Client: A glycine, the first of three in a row, stands out in a loop of my target, a zinc finger CGNR domain-containing protein from Alphaproteobacteria.

The target is: MSLPPPLAPPGIVVPAPRDDLCLDFANTRYWRGSDPATETLNAPADLIDWAASAGADPMLTAALRRRWEEDPEGAVRAFERTVREREAIYGVFAALAAGGGPAEDDLEALNVALARAPARGRLAARDGRFAWQIAAPLALETILAPIFWSAGDLLTGTRLGRVRQCANPQCRWLFLDDSKSANRRWCAMSQCGNRAKAHRHYMRRKQQAEDRNEQTATDPL

My starting nanobody is: QVQLQESGGGLVQAGGSLRLSCTTSGFTISKYGMSWFRQAPGEEREFVGEIGAWGAPSRYADSVKGRFTISRDNAKNTFYLQMNSLKTEDTAVYYCARRKPGSTGFGEEDYDPWGQGTQVTVSS

Predicted complex (target, then binder):
């Protein structure tokens, strides 16, 4: 089990995140007005896949995948911590969208996650853009960093008052309201309907799995 | 010690106006959603409106939209309910309340603390 980086730091460069990246992460569990909600992060591999789709560096995702294959118990612990961090992010922004402040425990969980993320201490210019240079990247912390940076930047930025939670009581999706009127209450009608359909499929699959388990439990041998 | 106290209630003719005040102490009102509820005799407490924190938009019950306006004065630790075009149906005890951190609903359980209430009576 070797952890040291190469002798010279690789040029790992992390672009500044868009404002709503943390909301996309929070929404990986959706249709939250239902019991159960639809969960899309069910295993450590799902987190890596989501991070890759969200733009994480392929070198980092490959390294994390190898590390977690070598240490499955560590992978589960890190995954479960990351899911709790997602729930804290959701709690922070859902409370703010409702017009209040976050629970202290949710904000503290975000602070701990930010402290674990690499510091934004060095800029590099690459491909006509400025980005953050990470001298000795730890794979998971660097992969997650844009998410927590996005949450901090959104909380400290001028668009915080634009964070909304979909008024459909089953949907509860978090989004930024970029409309001119600044009073949007629902996410997108077509997207909300697509999520309702996806959730019905999710519930059907869970019911089918439960039916197979009950039939197996009651069958002789 | 966190305290809220309503004032400004009274008797007013239908079509008239009244301004309620909620004076607060022990916290910074700009950091919290601050709401008004009302309760008519024999009824449950009803959400009237809320001025949001952190840039969130104000919200109003449909029954009062366009007639009621919530505002705050952070220097005085006070927020207000301006009630215009009052109707007899607006007769109730009015309460101010502070939204609990982390809460997302608009029921009584989402707020703490509450004021003691001030009576508003609208005569025909």
């Amino acid at each position: 089990m070797s952890l040291p980086p190469p002798l010279a730091p690789p040029g790992i460069v992390v672009p500044a995140p868009r404002d709503d990246l943390c909301l996309d992460f929070a929404n990986t569990r959706y249709w939250r007005g239902s019991d159960p909600a639809t969960e899309t992060l069910n295993a450590p591999a799902d987190l890596i896949d989501w991070a890759a789709s969200a733009g994480a560096d392929p070198m980092l995702t490959a390294a994390l995948r190898r590390r977690w294959e070598e240490d499955p118990e560590g992978a589960v612990r890190a995954f479960e911590r990351t899911v709790r961090e997602r729930e804290a992010i959701y709690g922070v922004f859902a409370a703010l969208a409702a017009g209040g402040g976050p629970a202290e425990d949710d904000l503290e969980a975000l602070n701990v996650a930010l402290a674990r993320a690499p510091a934004r201490g060095r800029l590099a210019a690459r491909d006509g853009r400025f980005a953050w240079q990470i001298a000795a990247p730890l794979a998971l912390e660097t992969i997650l960093a844009p998410i927590f940076w996005s949450a901090g930047d959104l909380l400290t930025g001028t668009r915080l008052g634009r964070v909304r939670q979909c008024a459909n009581p089953q949907c509860r999706w978090l989004f930024l309201d970029d409309s001119k009127s600044a009073n949007r209450r629902w996410c997108a009608m077509s997207q909300c309907g697509n999520r309702a359909k996806a959730h019905r499929h999710y519930m059907r699959r869970k019911q089918q799995a439960e039916d197979r388990n009950e039939q197996t439990a009651t069958d002789p041998l | 010690q966190v305290q809220l106290q309503e004032s400004g209630g009274g008797l007013v003719q239908a079509g008239g106006s009244l301004r309620l005040s909620c004076t607060t102490s022990g916290f910074t009102i700009s950091k919290y959603g601050m709401s008004w509820f009302r309760q008519a005799p024999g009824e449950e407490r009803e959400f009237v409106g809320e001025i949001g924190a952190w840039g969130a938009p104000s919200r109003y019950a449909d029954s009062v939209k366009g007639r009621f306006t919530i505002s705050r004065d952070n220097a005085k630790n006070t927020f207000y309910l301006q009630m215009n075009s009052l109707k007899t149906e607006d007769t109730a005890v009015y309460y101010c309340a502070r939204r609990k951190p982390g809460s997302t609903g608009f029921g009584e359980e989402d707020y703490d603390p509450w004021g003691q209430g001030t009576q508003v009576t609208v005569s025909s």

Consultant: Every structure and binding effect here is computed, not measured. Numbering runs sequentially along each chain, without an antibody scheme.

Client: Could W to H at position 54, P to Y at 57 and G to W at 102 together weaken the interaction?

Consultant: Yes, they are predicted to weaken it. Neither this design nor the start settles into a reliable pose, so contacts cannot explain the effect of these CDR2 and CDR3 mutations. We keep the start.

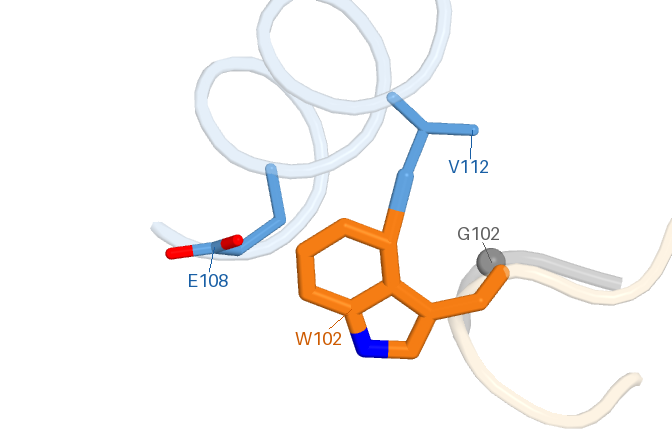
G to W at position 102 near target E108 and V112, with the old binder laid onto the new pose (old side chain gray, new orange, target blue). Only one of the repeated predictions is pictured each time, with dashes for its possible hydrogen bonds; the description keeps to bonds found in a majority of the models.

Client: With R to K at position 99, does the nanobody hold on as well?

Consultant: Yes, and even better, the prediction says. A credible pose appears, with K99 in CDR3 resting against target A98 and hydrogen-bonding to its backbone. Both side chains are positive, so lysine's smaller tip may simply fit better. This becomes the best design so far.

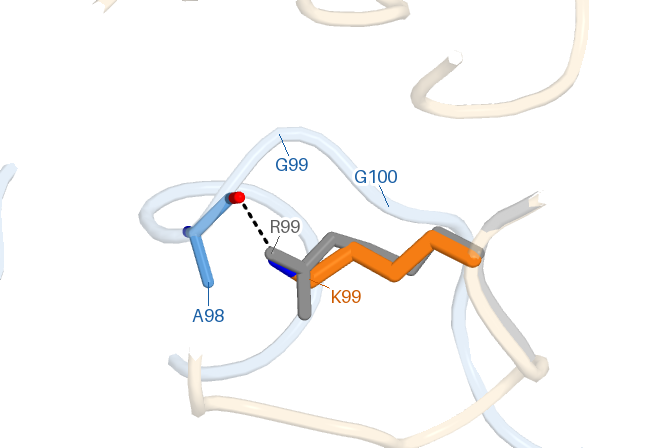
R to K at position 99, with target A98, G99 and G100.

Client: Sort P to E at position 101: stronger binder, weaker binder or no change?

Consultant: Weaker, as modelled. The CDR3 proline grazes target G101, P102 and A103, while glutamate leaves the pose uncertain. Repulsion from nearby target E104 is one possible cause. Proline stays.

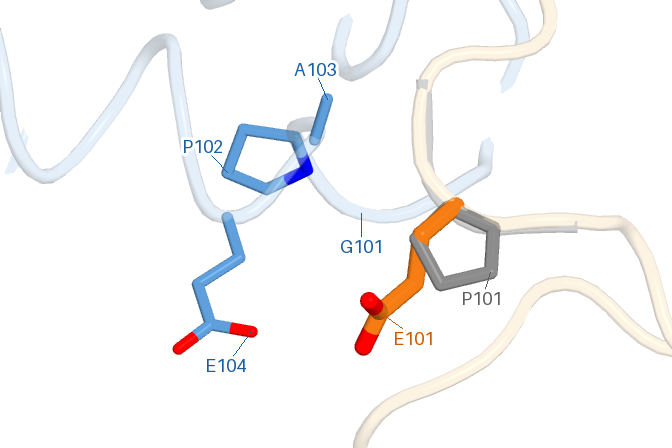
P to E at position 101, with target G101 through E104.

Client: Could A to T at position 56 weaken the interaction?

Consultant: Unlikely; it is expected to strengthen it. In CDR2, alanine only brushes target L96, whereas threonine packs against it, perhaps through its extra bulk. Binder A53 and K99 gain contact with target G100, and binder P57 shifts from target R164 to G161. We carry T56 forward.

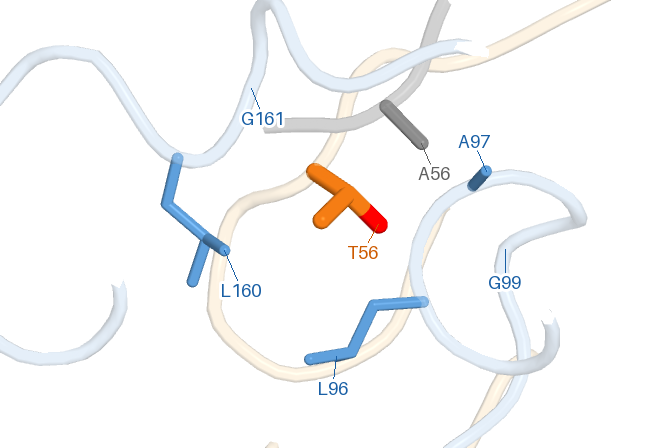
A to T at position 56, with target L96, A97, L160 and G161.

Client: Does it hold on as well with E to S at position 50, W to Y at 54 and P to N at 101?

Consultant: Yes, and far better in the prediction. Y54 keeps tryptophan's contact with target L96 and adds P102. N101 lies against target G101 and P102, which proline only skimmed. S50 makes no lasting contact but removes a charge beside target A98 and G99. Hydrogen bonds to target A98 and R172 are lost elsewhere. No single mutation can take the credit, and all three stay.

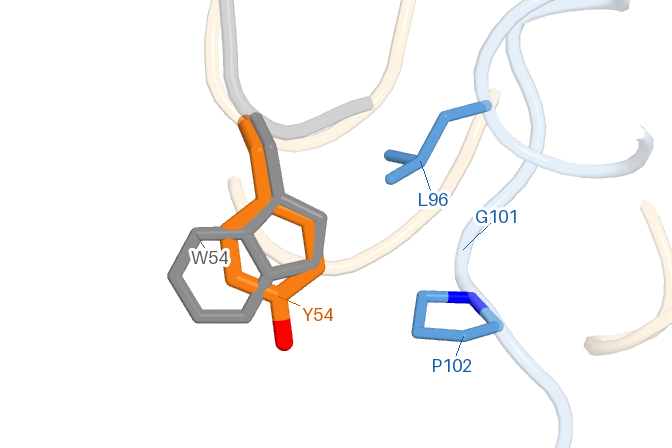
W to Y at position 54, with target L96, G101 and P102.

Client: Stronger, weaker or unchanged: T to G at position 56, N to S at 101 and F to Y at 106?

Consultant: Predicted weaker. G56 loses threonine's contact, by now with target L160, and S101 only skims the loop that asparagine leaned on. Y106 adds a hydrogen bond to the backbone of target A98, apparently too little compensation. None is kept.

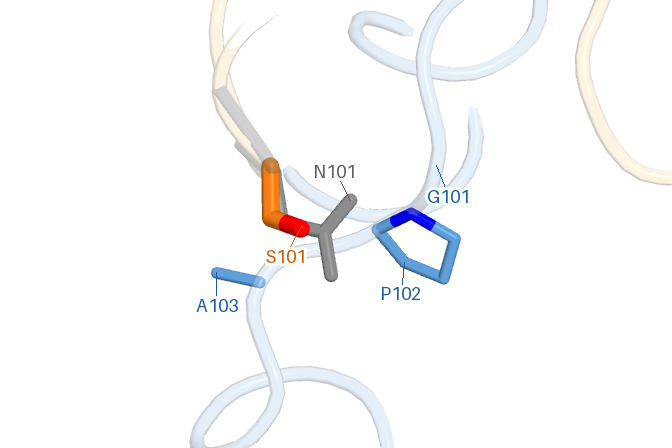
N to S at position 101, with target G101, P102 and A103.

Client: Could G to L at position 52 weaken the interaction?

Consultant: Yes, the computed loss is large. This CDR2 glycine lightly touches target G99, and with leucine no dependable pose remains. There is probably no room for that side chain, so glycine stays.

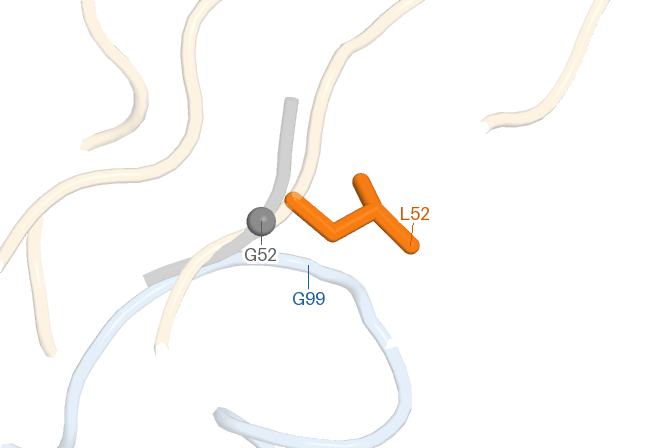
G to L at position 52, with target G99.

Client: Does the design with T to L at position 56 hold on as well?

Consultant: Yes, about as well, by prediction. Leucine keeps target L160 and adds L96, but binder Y54 loses target L96 and P102, and binder P57 loses target G161. The trade seems to cancel out, and we keep threonine.

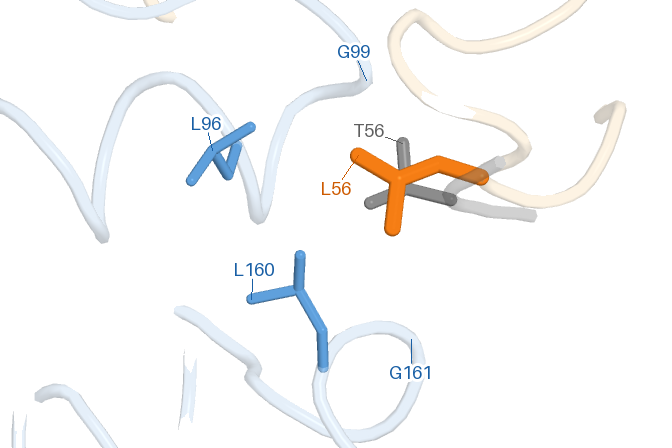
T to L at position 56, with target L96, L160 and G161.

Client: Which bin takes A to K at position 53: stronger, weaker or no change?

Consultant: Much weaker, as computed. A53 in CDR2 shares a backbone hydrogen bond with target G99 and nestles against G100. Lysine loses both, probably because its length prevents a close approach. Binder K65 also ends up near the like charge of target R185. Alanine stays.

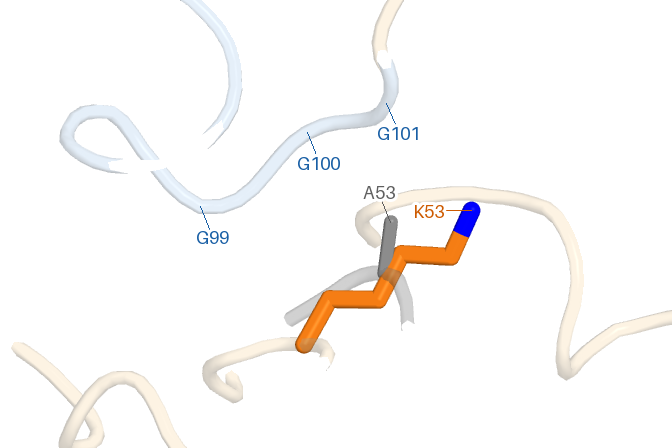
A to K at position 53, with target G99, G100 and G101.

Client: Could K to R at position 31, S to L at 50 and N to L at 101 weaken the interaction?

Consultant: Unlikely; they are predicted to strengthen it. In CDR1, where lysine grazed target G101, R31 forms a salt bridge with target E104. L50 reaches target G99, which serine did not. L101 keeps target G101 and trades P102 for E104. Their shares are unresolved, but together they give the best design so far.

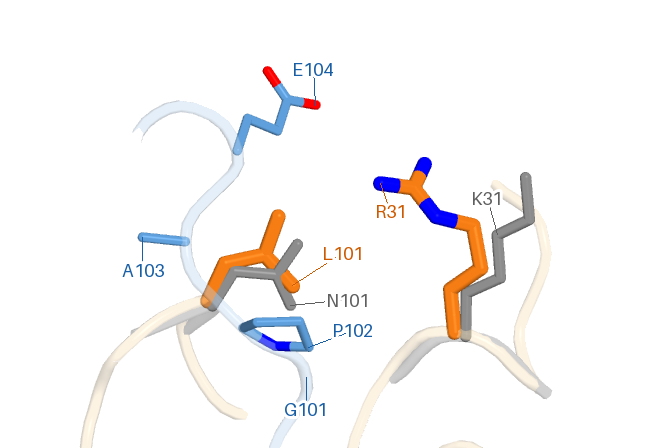
N to L at position 101 and K to R at 31, with target G101 through E104.

Client: With T to G at position 56, K to R at 99 and F to Y at 106, does it hold on as well?

Consultant: No, its modelled hold is far weaker. R99 and Y106 each hydrogen-bond to the backbone of target A98, but R99 lacks lysine's packing there, and G56 loses target L160. Close fit may matter more than extra hydrogen bonds. We drop all three.

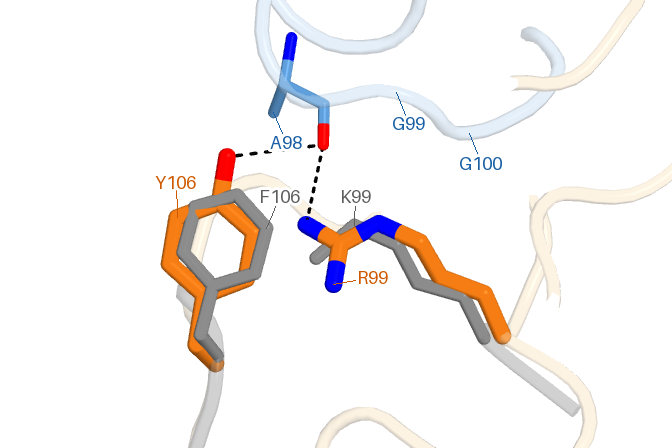
K to R at position 99 and F to Y at 106, with target A98, G99 and G100.

Client: How would you sort G to Y at position 33?

Consultant: As a far weaker binder in the prediction. This CDR1 glycine just meets the target's three glycines, and tyrosine leaves no trustworthy pose. Its ring presumably crowds out the loop, so G33 remains.

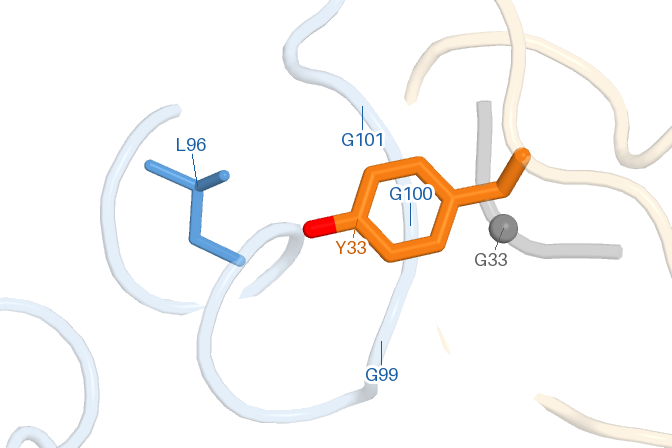
G to Y at position 33, with target L96 and G99 through G101.

Client: Could A to S at position 53, G to N at 102 and T to F at 104 weaken the interaction?

Consultant: Yes, predicted binding falls sharply. Yet backbone hydrogen bonds to target G99 and G101 survive, S53 bonds to target G100, N102 touches target A103, and F104 spreads beyond target A94 to Y90, G91 and A95. Alanine's packing is gone and binder L101 loses target E104, but contacts do not explain so large a fall. None is carried forward.

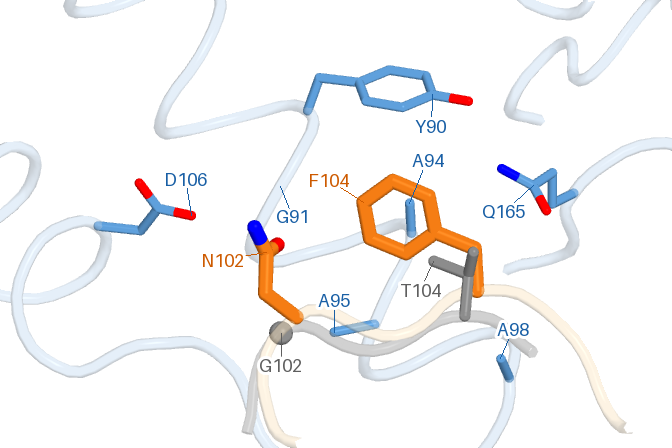
T to F at position 104 and G to N at 102, with target residues including Y90, G91, A94 and A95.

Client: Does it hold on as well with R to Y at position 31?

Consultant: Yes, about as well, as modelled. Tyrosine gives up the salt bridge to target E104 and merely brushes target G101, suggesting that the bridge contributes little. Arginine stays.

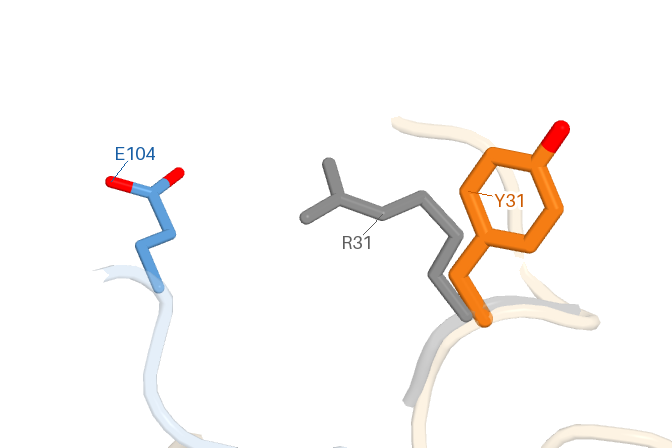
R to Y at position 31, with target E104.

Client: Which design is best overall?

Consultant: The one with R31, L50, Y54, T56, K99 and L101, predicted to bind far better than the start: QVQLQESGGGLVQAGGSLRLSCTTSGFTISRYGMSWFRQAPGEEREFVGLIGAYGTPSRYADSVKGRFTISRDNAKNTFYLQMNSLKTEDTAVYYCARKKLGSTGFGEEDYDPWGQGTQVTVSS

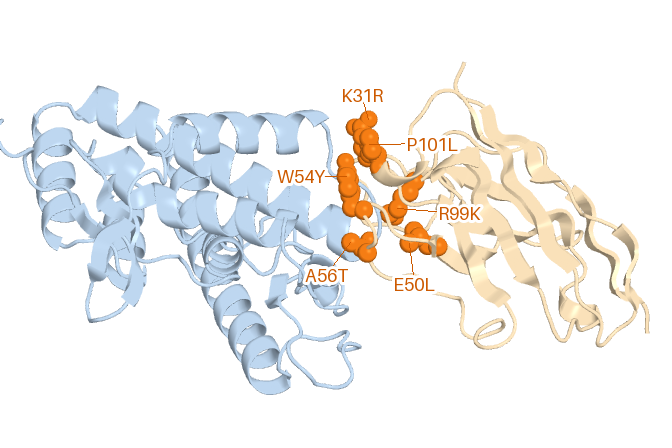
The final complex, target pale blue and binder pale orange, with side chains that differ from the start as orange spheres.

Client: What does this target want from a binder?

Consultant: The predictions favor a close fit around its glycine loop, which offers backbone in place of side chains. Keep binder G33, G52 and A53 small, with A53 and G102 bonding backbone to backbone with target G99 and G101. Around them, the favored design packs K99 and F106 on target A98, L50 on target G99, L101 on target G101 and Y54 on target P102, though of these only K99 is supported by a lone mutation. Position 56 suits threonine or leucine, and 31 accepts arginine or tyrosine. Avoid bulk at 33, 52 and 53, arginine at 99, glutamate at 101, and trading snug packing for extra hydrogen bonds.